Mutating a minibinder against a Nitrosomonas DUF3293 domain-containing protein

Target sequence, possibly a single domain of the protein: MLRIGSQSKSVATLLQATGNQNAAYITACNPASQMVTPEENQSATIQLYKQLAGYSKHLYPGESIDPAGEWPAEAGFLALGIDLATARTIGHAFGQNAIIWMNTDAISRLVLLR

Starting minibinder, 76 residues: MRPLEEVARRVKERLGIELIAEAVMAKVDSLEVYDRATKETLKRNIREARDGYELLKWLVIFLGAVRVEGFSEDDQ

The predicted pose of the binder on its target:
């Protein structure tokens, strides 16, 4: 589980084991915080994967969990070894207001894109 | 729907929106990873949420979690 402000031991271990210094979690779903169709989200998620694969050898699928159950789960990817400028550019290209960023401490930090 | 029922529904929705925004901003204030200037910027974005959908997305970010497939909390 990635939680803003908390360390993920799994990510910390993966960063060390793969020799990577950074991780980003990015979604393409519901750009501009506007709900779109499941088909549009699925298509955007496929395109996000393809773009991330050009910058990271270590991609892990994930999904957001709304504790209130009101917002649908949003698919996304944890990418190891991607630099912050690239991660910001990709998140912005998919219409997102923020991404999750981690350095070697594997603490999840929100980074605003607007 | 009768007009009084519509008014009551709108009031209930607005109170819910304000409570959600306050909960999210309280979470932001609790985060030790951010300095005060960053917390104020984040809270401003939450207060200025364009609509209820943007606010709910902020809710999921700060109060929710991301589950990465194949990871367990007890394993790597």
């Amino acid at each position: 589980m990635l939680r803003i402000g908390s360390q993920s031991k799994s990510v910390a271990t993966l960063l060390q084991a793969t020799g990577n210094q950074n991780a980003a979690y990015i979604t393409a779903c519901n750009p501009a915080s506007q709900m779109v169709t499941p088909e549009e989200n699925q298509s955007a998620t496929i395109q996000l994967y393809k773009q991330l694969a050009g910058y990271s050898k270590h991609l892990y699928p994930g999904e957001s969990i709304d504790p209130a159950g009101e917002w649908p789960a949003e698919a996304g990817f944890l990418a190891l070894g991607i630099d912050l400028a690239t991660a910001r550019t990709i998140g912005h290209a998919f219409g997102q207001n923020a991404i999750i960023w981690m350095n070697t401490d594997a603490i999840s930090r929100l980074v605003l894109l607007r | 729907m009768r007009p009084l029922e519509e008014v009551a529904r709108r009031v209930k929705e607005r109170l819910g929106i304000e409570l959600i925004a306050e909960a999210v901003m309280a979470k932001v204030d609790s985060l030790e990873v951010y300095d005060r200037a960053t917390k104020e910027t984040l809270k401003r974005n939450i207060r200025e949420a364009r609509d209820g959908y943007e606010l709910l997305k902020w809710l999921v970010i700060f109060l929710g979690a991301v589950r990465v497939e194949g990871f367990s909390e007890d394993d790597q």

The site has two main parts. Binder strand 1 pairs its backbone with target L2, E63 and I65. Binder helix 4 lays W58, I61 and F62 on a hydrophobic patch formed by target I4, L110 and L112, while its E54 and K57 form salt bridges with target R114 and E74, respectively. All structures and effects on binding here are computed predictions, not measurements. Each mutant is built on and compared with the working design, the best so far.

1. L63M and R67K. Binder L63, in helix 4, grazes target P67. R67, in strand 1, lies against target M1 and I65 and holds E63 by a backbone hydrogen bond and a salt bridge. The modelled interface is essentially unchanged, and neither mutation is kept. M63 still grazes the proline, and K67 loses only the salt bridge. That bridge may be dispensable, or contacts gained elsewhere may offset it.

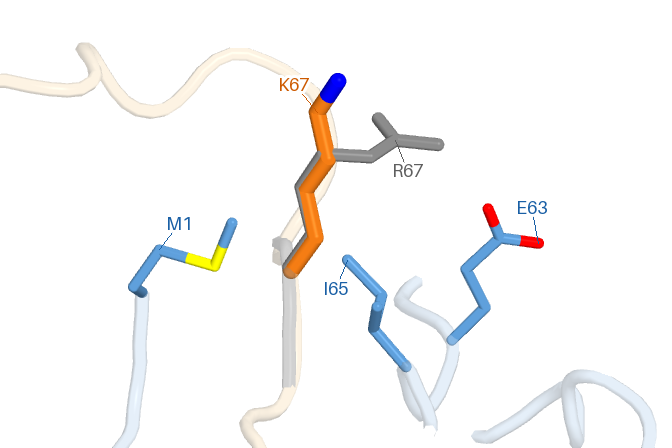
R67K beside target M1, E63 and I65, with the old side chain gray, the new one orange and target residues blue. Only one of the repeated predictions is pictured each time, with dashes for its possible hydrogen bonds; the discussion ignores those that don't recur across predictions.

2. E54R. Binder E54, in helix 4, rests on target S33 and pairs with R114. The mutation is expected to reduce affinity and is dropped. R54 cannot be placed reliably, but repulsion from the target arginine is a likely cause.

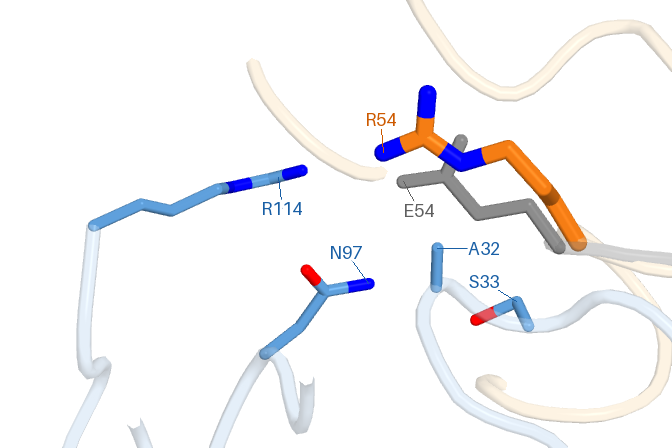
E54R with target A32, S33, N97 and R114.

3. D51R and R67Y. Binder loop residue D51 has no lasting target contact, while R67 meets target M1, E63 and I65. The modelled interface deteriorates, so both are discarded. R51 only brushes target Q34. Y67 keeps the backbone bond but loses the salt bridge and the packing against target I65. Lysine retained that packing, so its loss may matter, though the charge reversal at 51 could also be responsible.

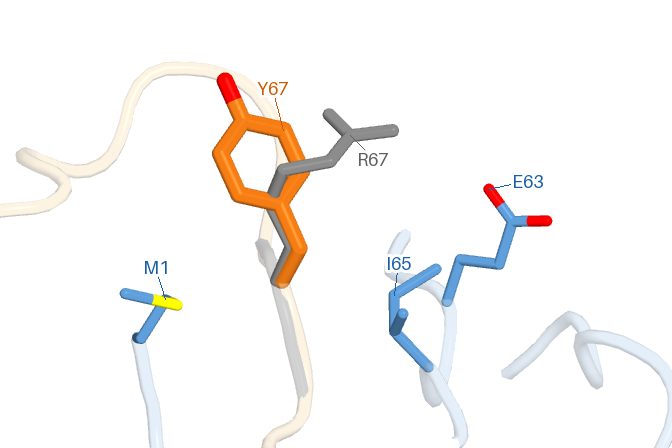
R67Y with target M1, E63 and I65.

4. Y53R and L56R. Both helix 4 residues lean on target W71, and L56 also touches target E70. Predicted affinity stays about level, and the working design stands. The arginines preserve this packing, with R53 adding a hydrogen bond to target Q34 and R56 a salt bridge to target E70. These polar bonds may only repay the cost of displacing water.

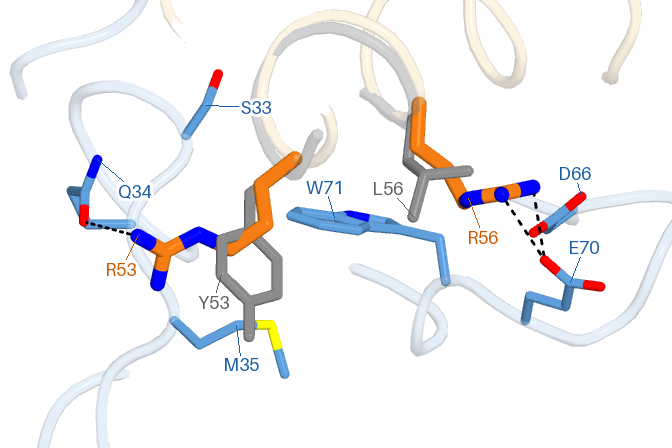
Y53R and L56R near target Q34, E70 and W71.

5. F62R. Binder F62, in helix 4, sits against target I4 and L110. This mutation is predicted to destabilize the complex severely and is rejected. The arginine's placement is uncertain. Trading an aromatic ring for a charge probably spoils the fit to this hydrophobic patch.

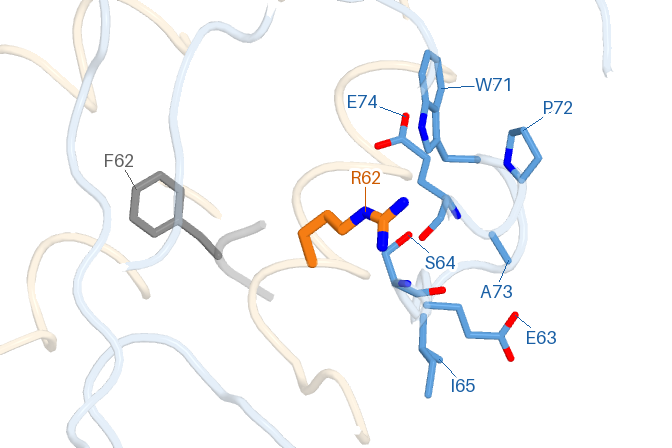
F62R, overlaid on the working design's pose, with target E63, S64, I65, W71 and E74.

6. A65Y and E73A. Binder A65, in strand 1, touches target M1 and R3 and pairs its backbone with I65. Binder E73, in a loop, skims target M1. The modelled interface improves, and both mutations enter the working design. Y65 keeps alanine's contacts and extends over target I65 and P67, while A73 has no steady partner. Wider coverage by the ring is a plausible reason, but neither mutation is tested alone.

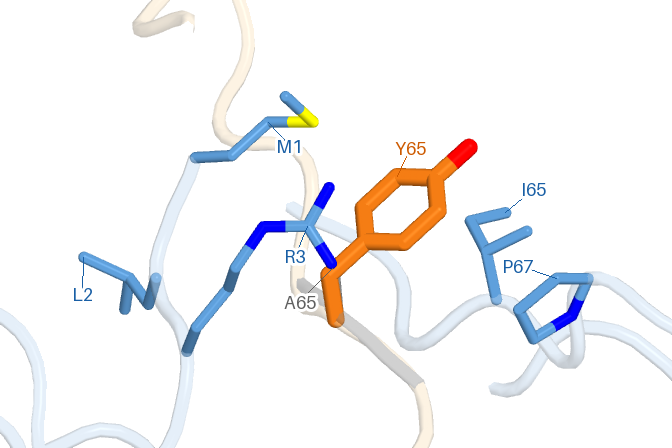
A65Y among target M1, R3, I65 and P67.

7. E69K. Binder E69, in the loop after strand 1, touches target P61 and shares a backbone hydrogen bond with it. No appreciable change in affinity is expected, and E69 stays. Lysine makes the same contacts, suggesting that the backbone matters more than the charge here.

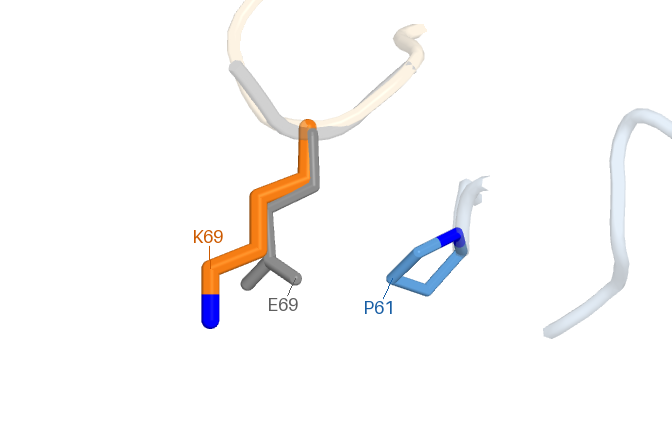
E69K next to target P61.

8. E54T. The binder glutamate contacts target S33 and bridges to R114. Replacing it is predicted to destabilize the complex, so it is retained. T54 hydrogen-bonds to target S33, but the salt bridge disappears, as does the bond from binder N45 to target R114. Taken with E54R, this suggests that the site wants a negative charge here.

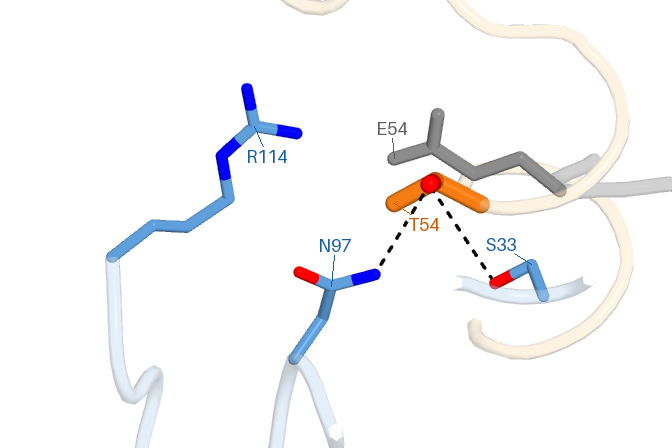
E54T with target S33, N97 and R114.

9. V66N. Binder V66, in strand 1, pairs its backbone with target L2 and nestles against L2, Y25 and S64. Lower affinity is expected, and the mutant is set aside. N66 keeps these contacts and even adds a hydrogen bond to target S64. That bond probably fails to pay for burying an amide among largely nonpolar neighbours.

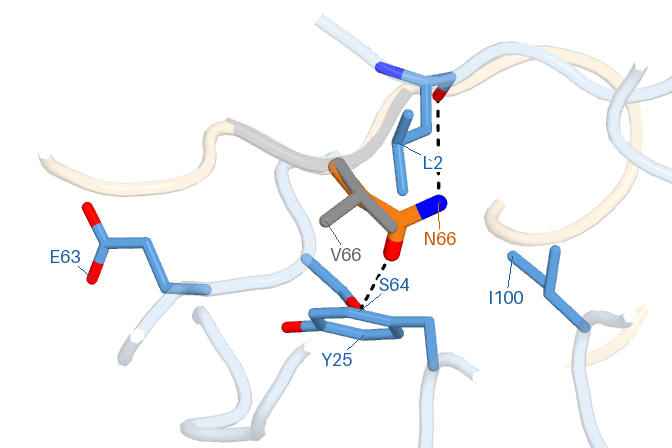
V66N among target L2, Y25, S64 and I100.

10. K57S. Binder K57, in helix 4, lies along target S33 and W71, bridges to E74, and hydrogen-bonds to Q96 and the backbones of C29 and N30. The complex is predicted to be about as stable as before, and K57 stays. Serine offers just a hydrogen bond to target S33. The lysine's elaborate network seems to bring little net benefit, perhaps because desolvating its charge is costly.

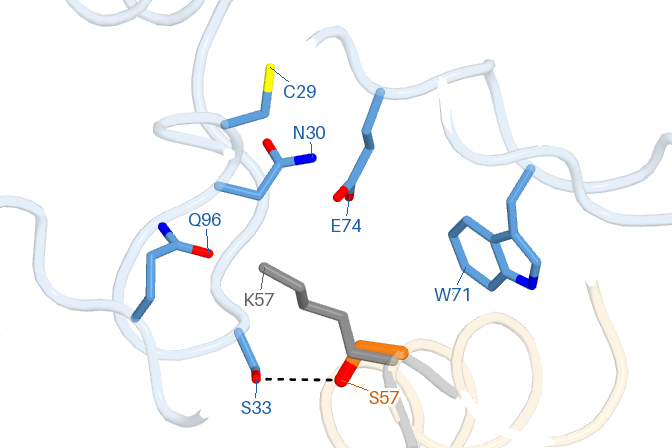
K57S with target C29, N30, S33, W71, E74 and Q96.

11. L59T. Binder L59 belongs to helix 4 and makes no consistent target contact. The mutation is expected to enhance affinity and is carried forward. T59 also stays clear of the target, but other contacts shift. Binder V33 and Y34 replace L31 against target I4, and binder T41 reaches target L112. Y34 gives up its contact with target R109 and its bond to the L110 backbone. A small repacking of the binder may be responsible.

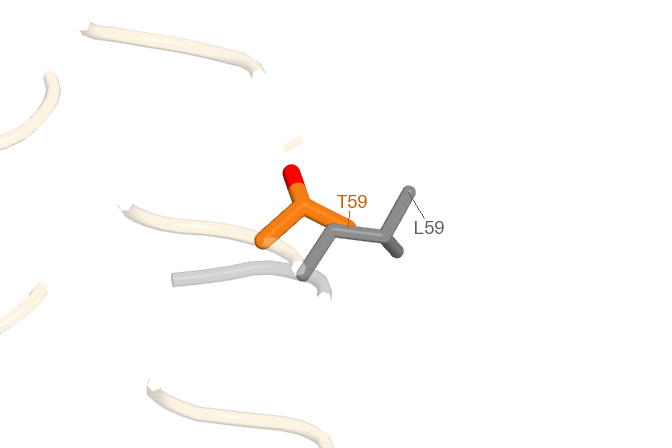
L59T, with no target residue near enough to draw.

12. A21P. Binder A21, in helix 2, has no steady partner on the target. The modelled interface improves greatly, and P21 joins the working design. Proline makes no lasting contact either, so local interactions do not explain the gain. Elsewhere, binder M1 settles on target M35 and W71 as binder Y53 leaves them, and binder R2 forms a salt bridge with target E70. Proline's restricted backbone may favor a fold that brings the binder's N-terminus to the target.

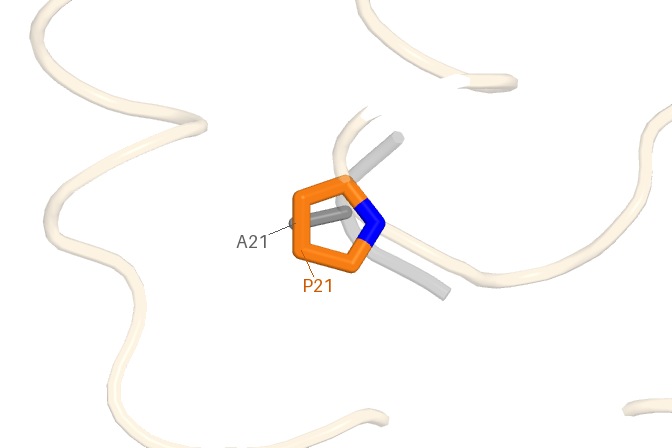
A21P, with no target residue within drawing range.

13. R10K and K57I. In the working design, R10 of helix 1 lies against target E70, forms a salt bridge with it and hydrogen-bonds to the A68 backbone. Binder K57 meets target S33, W71 and E74. The pair is predicted to destabilize the complex and is not adopted. Both new residues keep the packing but lose the polar bonds. Since serine was tolerated at 57, losing R10 is a plausible cause, although that test preceded the shifts in contacts and β-branched isoleucine may itself suit the helix poorly.

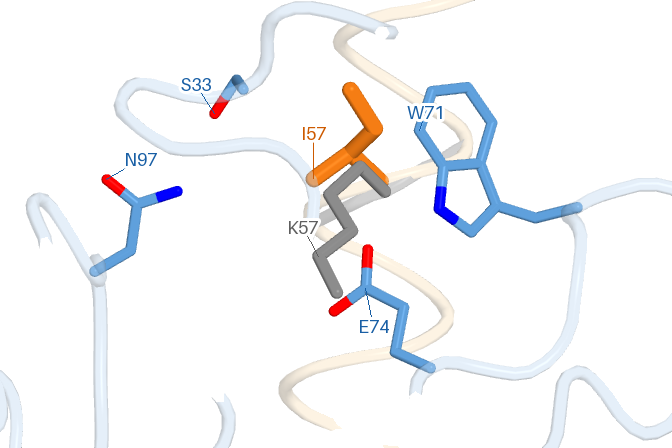
K57I with target S33, W71, E74 and N97.

14. T41R. Binder T41, in helix 3, touches target L112. The modelled interface holds steady, and threonine remains. R41 keeps the contact and hydrogen-bonds to the backbones of target L112 and R114, while binder R44 loses its own bond to the latter. One arginine appears to take over from another.

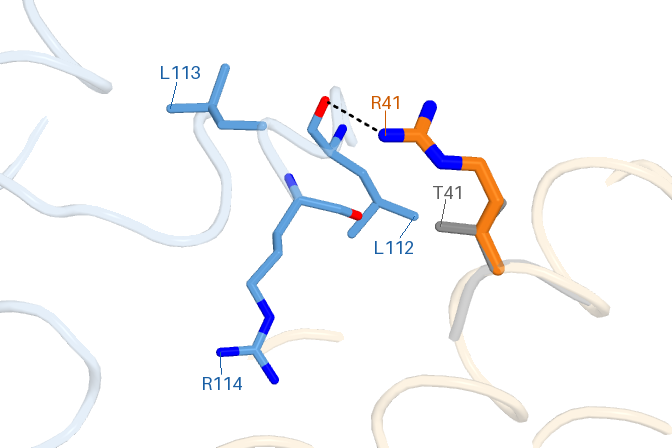
T41R beside target L112, L113 and R114.

15. V60M. Binder V60, in helix 4, rests against target D66. Expected affinity hardly moves, so the mutation is left out. Methionine additionally reaches target S64, I65, W71 and E74, but binder L42 loses target L110 and binder V66 loses target S64. Those losses, or the cost of ordering a flexible side chain, may cancel the gain.

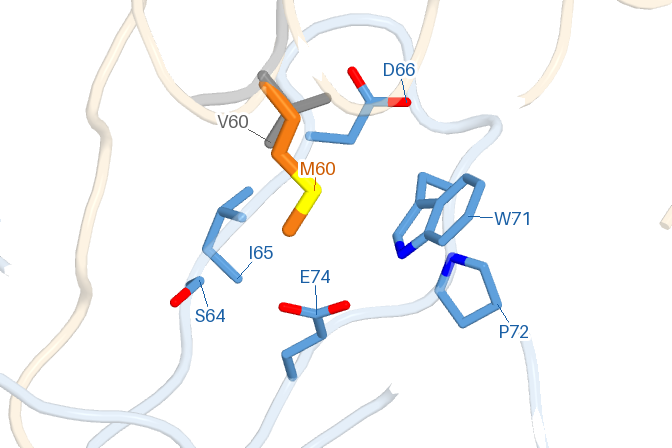
V60M among target S64, I65, D66, W71 and E74.

16. K57Y and V66I. Binder K57 touches target S33 and W71 and pairs with E74, while binder V66 fits against target L2, Y25 and S64. The modelled interface deteriorates, and neither mutation is kept. Y57 exchanges the salt bridge for packing and a hydrogen bond with target N97. I66 retains valine's contacts and adds target E63. Binder M1, N45 and W58 each lose a contact, so the added bulk may displace the binder, but the two mutations cannot be told apart.

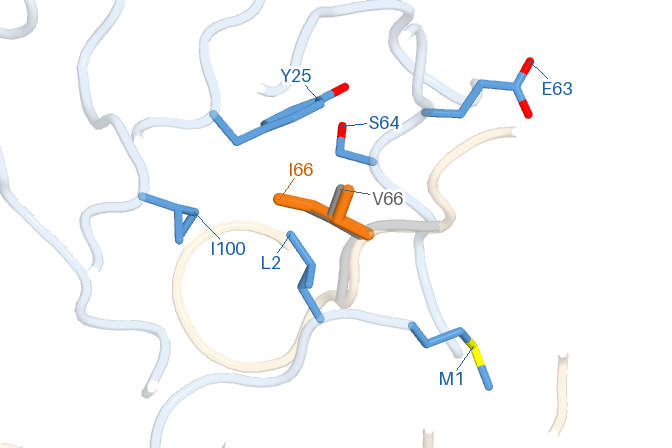
V66I with target L2, Y25, E63 and S64.

The best design carries A21P, L59T, A65Y and E73A, and its modelled interface is far better than that of the start.

Final sequence: MRPLEEVARRVKERLGIELIPEAVMAKVDSLEVYDRATKETLKRNIREARDGYELLKWTVIFLGYVRVEGFSADDQ

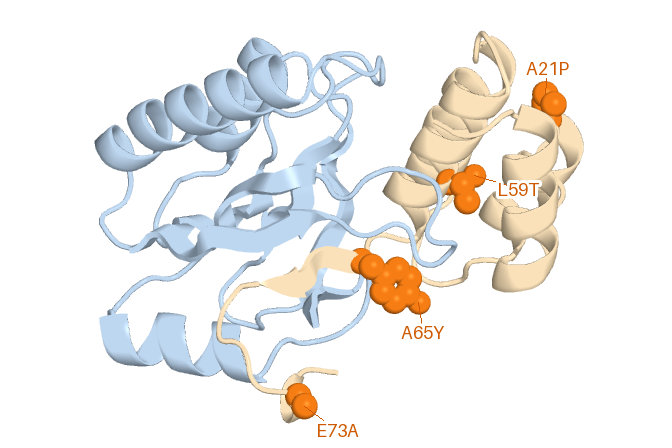
The final complex, with the target pale blue, the binder pale orange and side chains that differ from the start as orange spheres.

The predictions favor a binder that combines strand pairing with hydrophobic cover of target I4, L110 and L112. Binder position 62 suits a large nonpolar side chain such as phenylalanine, and position 66 a compact one such as valine, facing target L2 and Y25. Position 54 prefers glutamate opposite target R114. Tyrosine at 65, favored together with alanine at 73, extends the strand's packing to target P67.

Away from the interface, P21 and T59 are favored, probably for how they position other residues. In the resulting model, binder R2 and R10 both pair with target E70, so arginine looks worth keeping there.

The predictions argue against arginine at binder position 62, a polar amide at 66 and removal of the acid at 54. Position 69 tolerates a charge reversal and 57 tolerates serine, although both mutants with a bulky hydrophobic or aromatic residue at 57 fare worse. Extra contacts from positions 41, 53, 56 and 60 bring no clear predicted gain.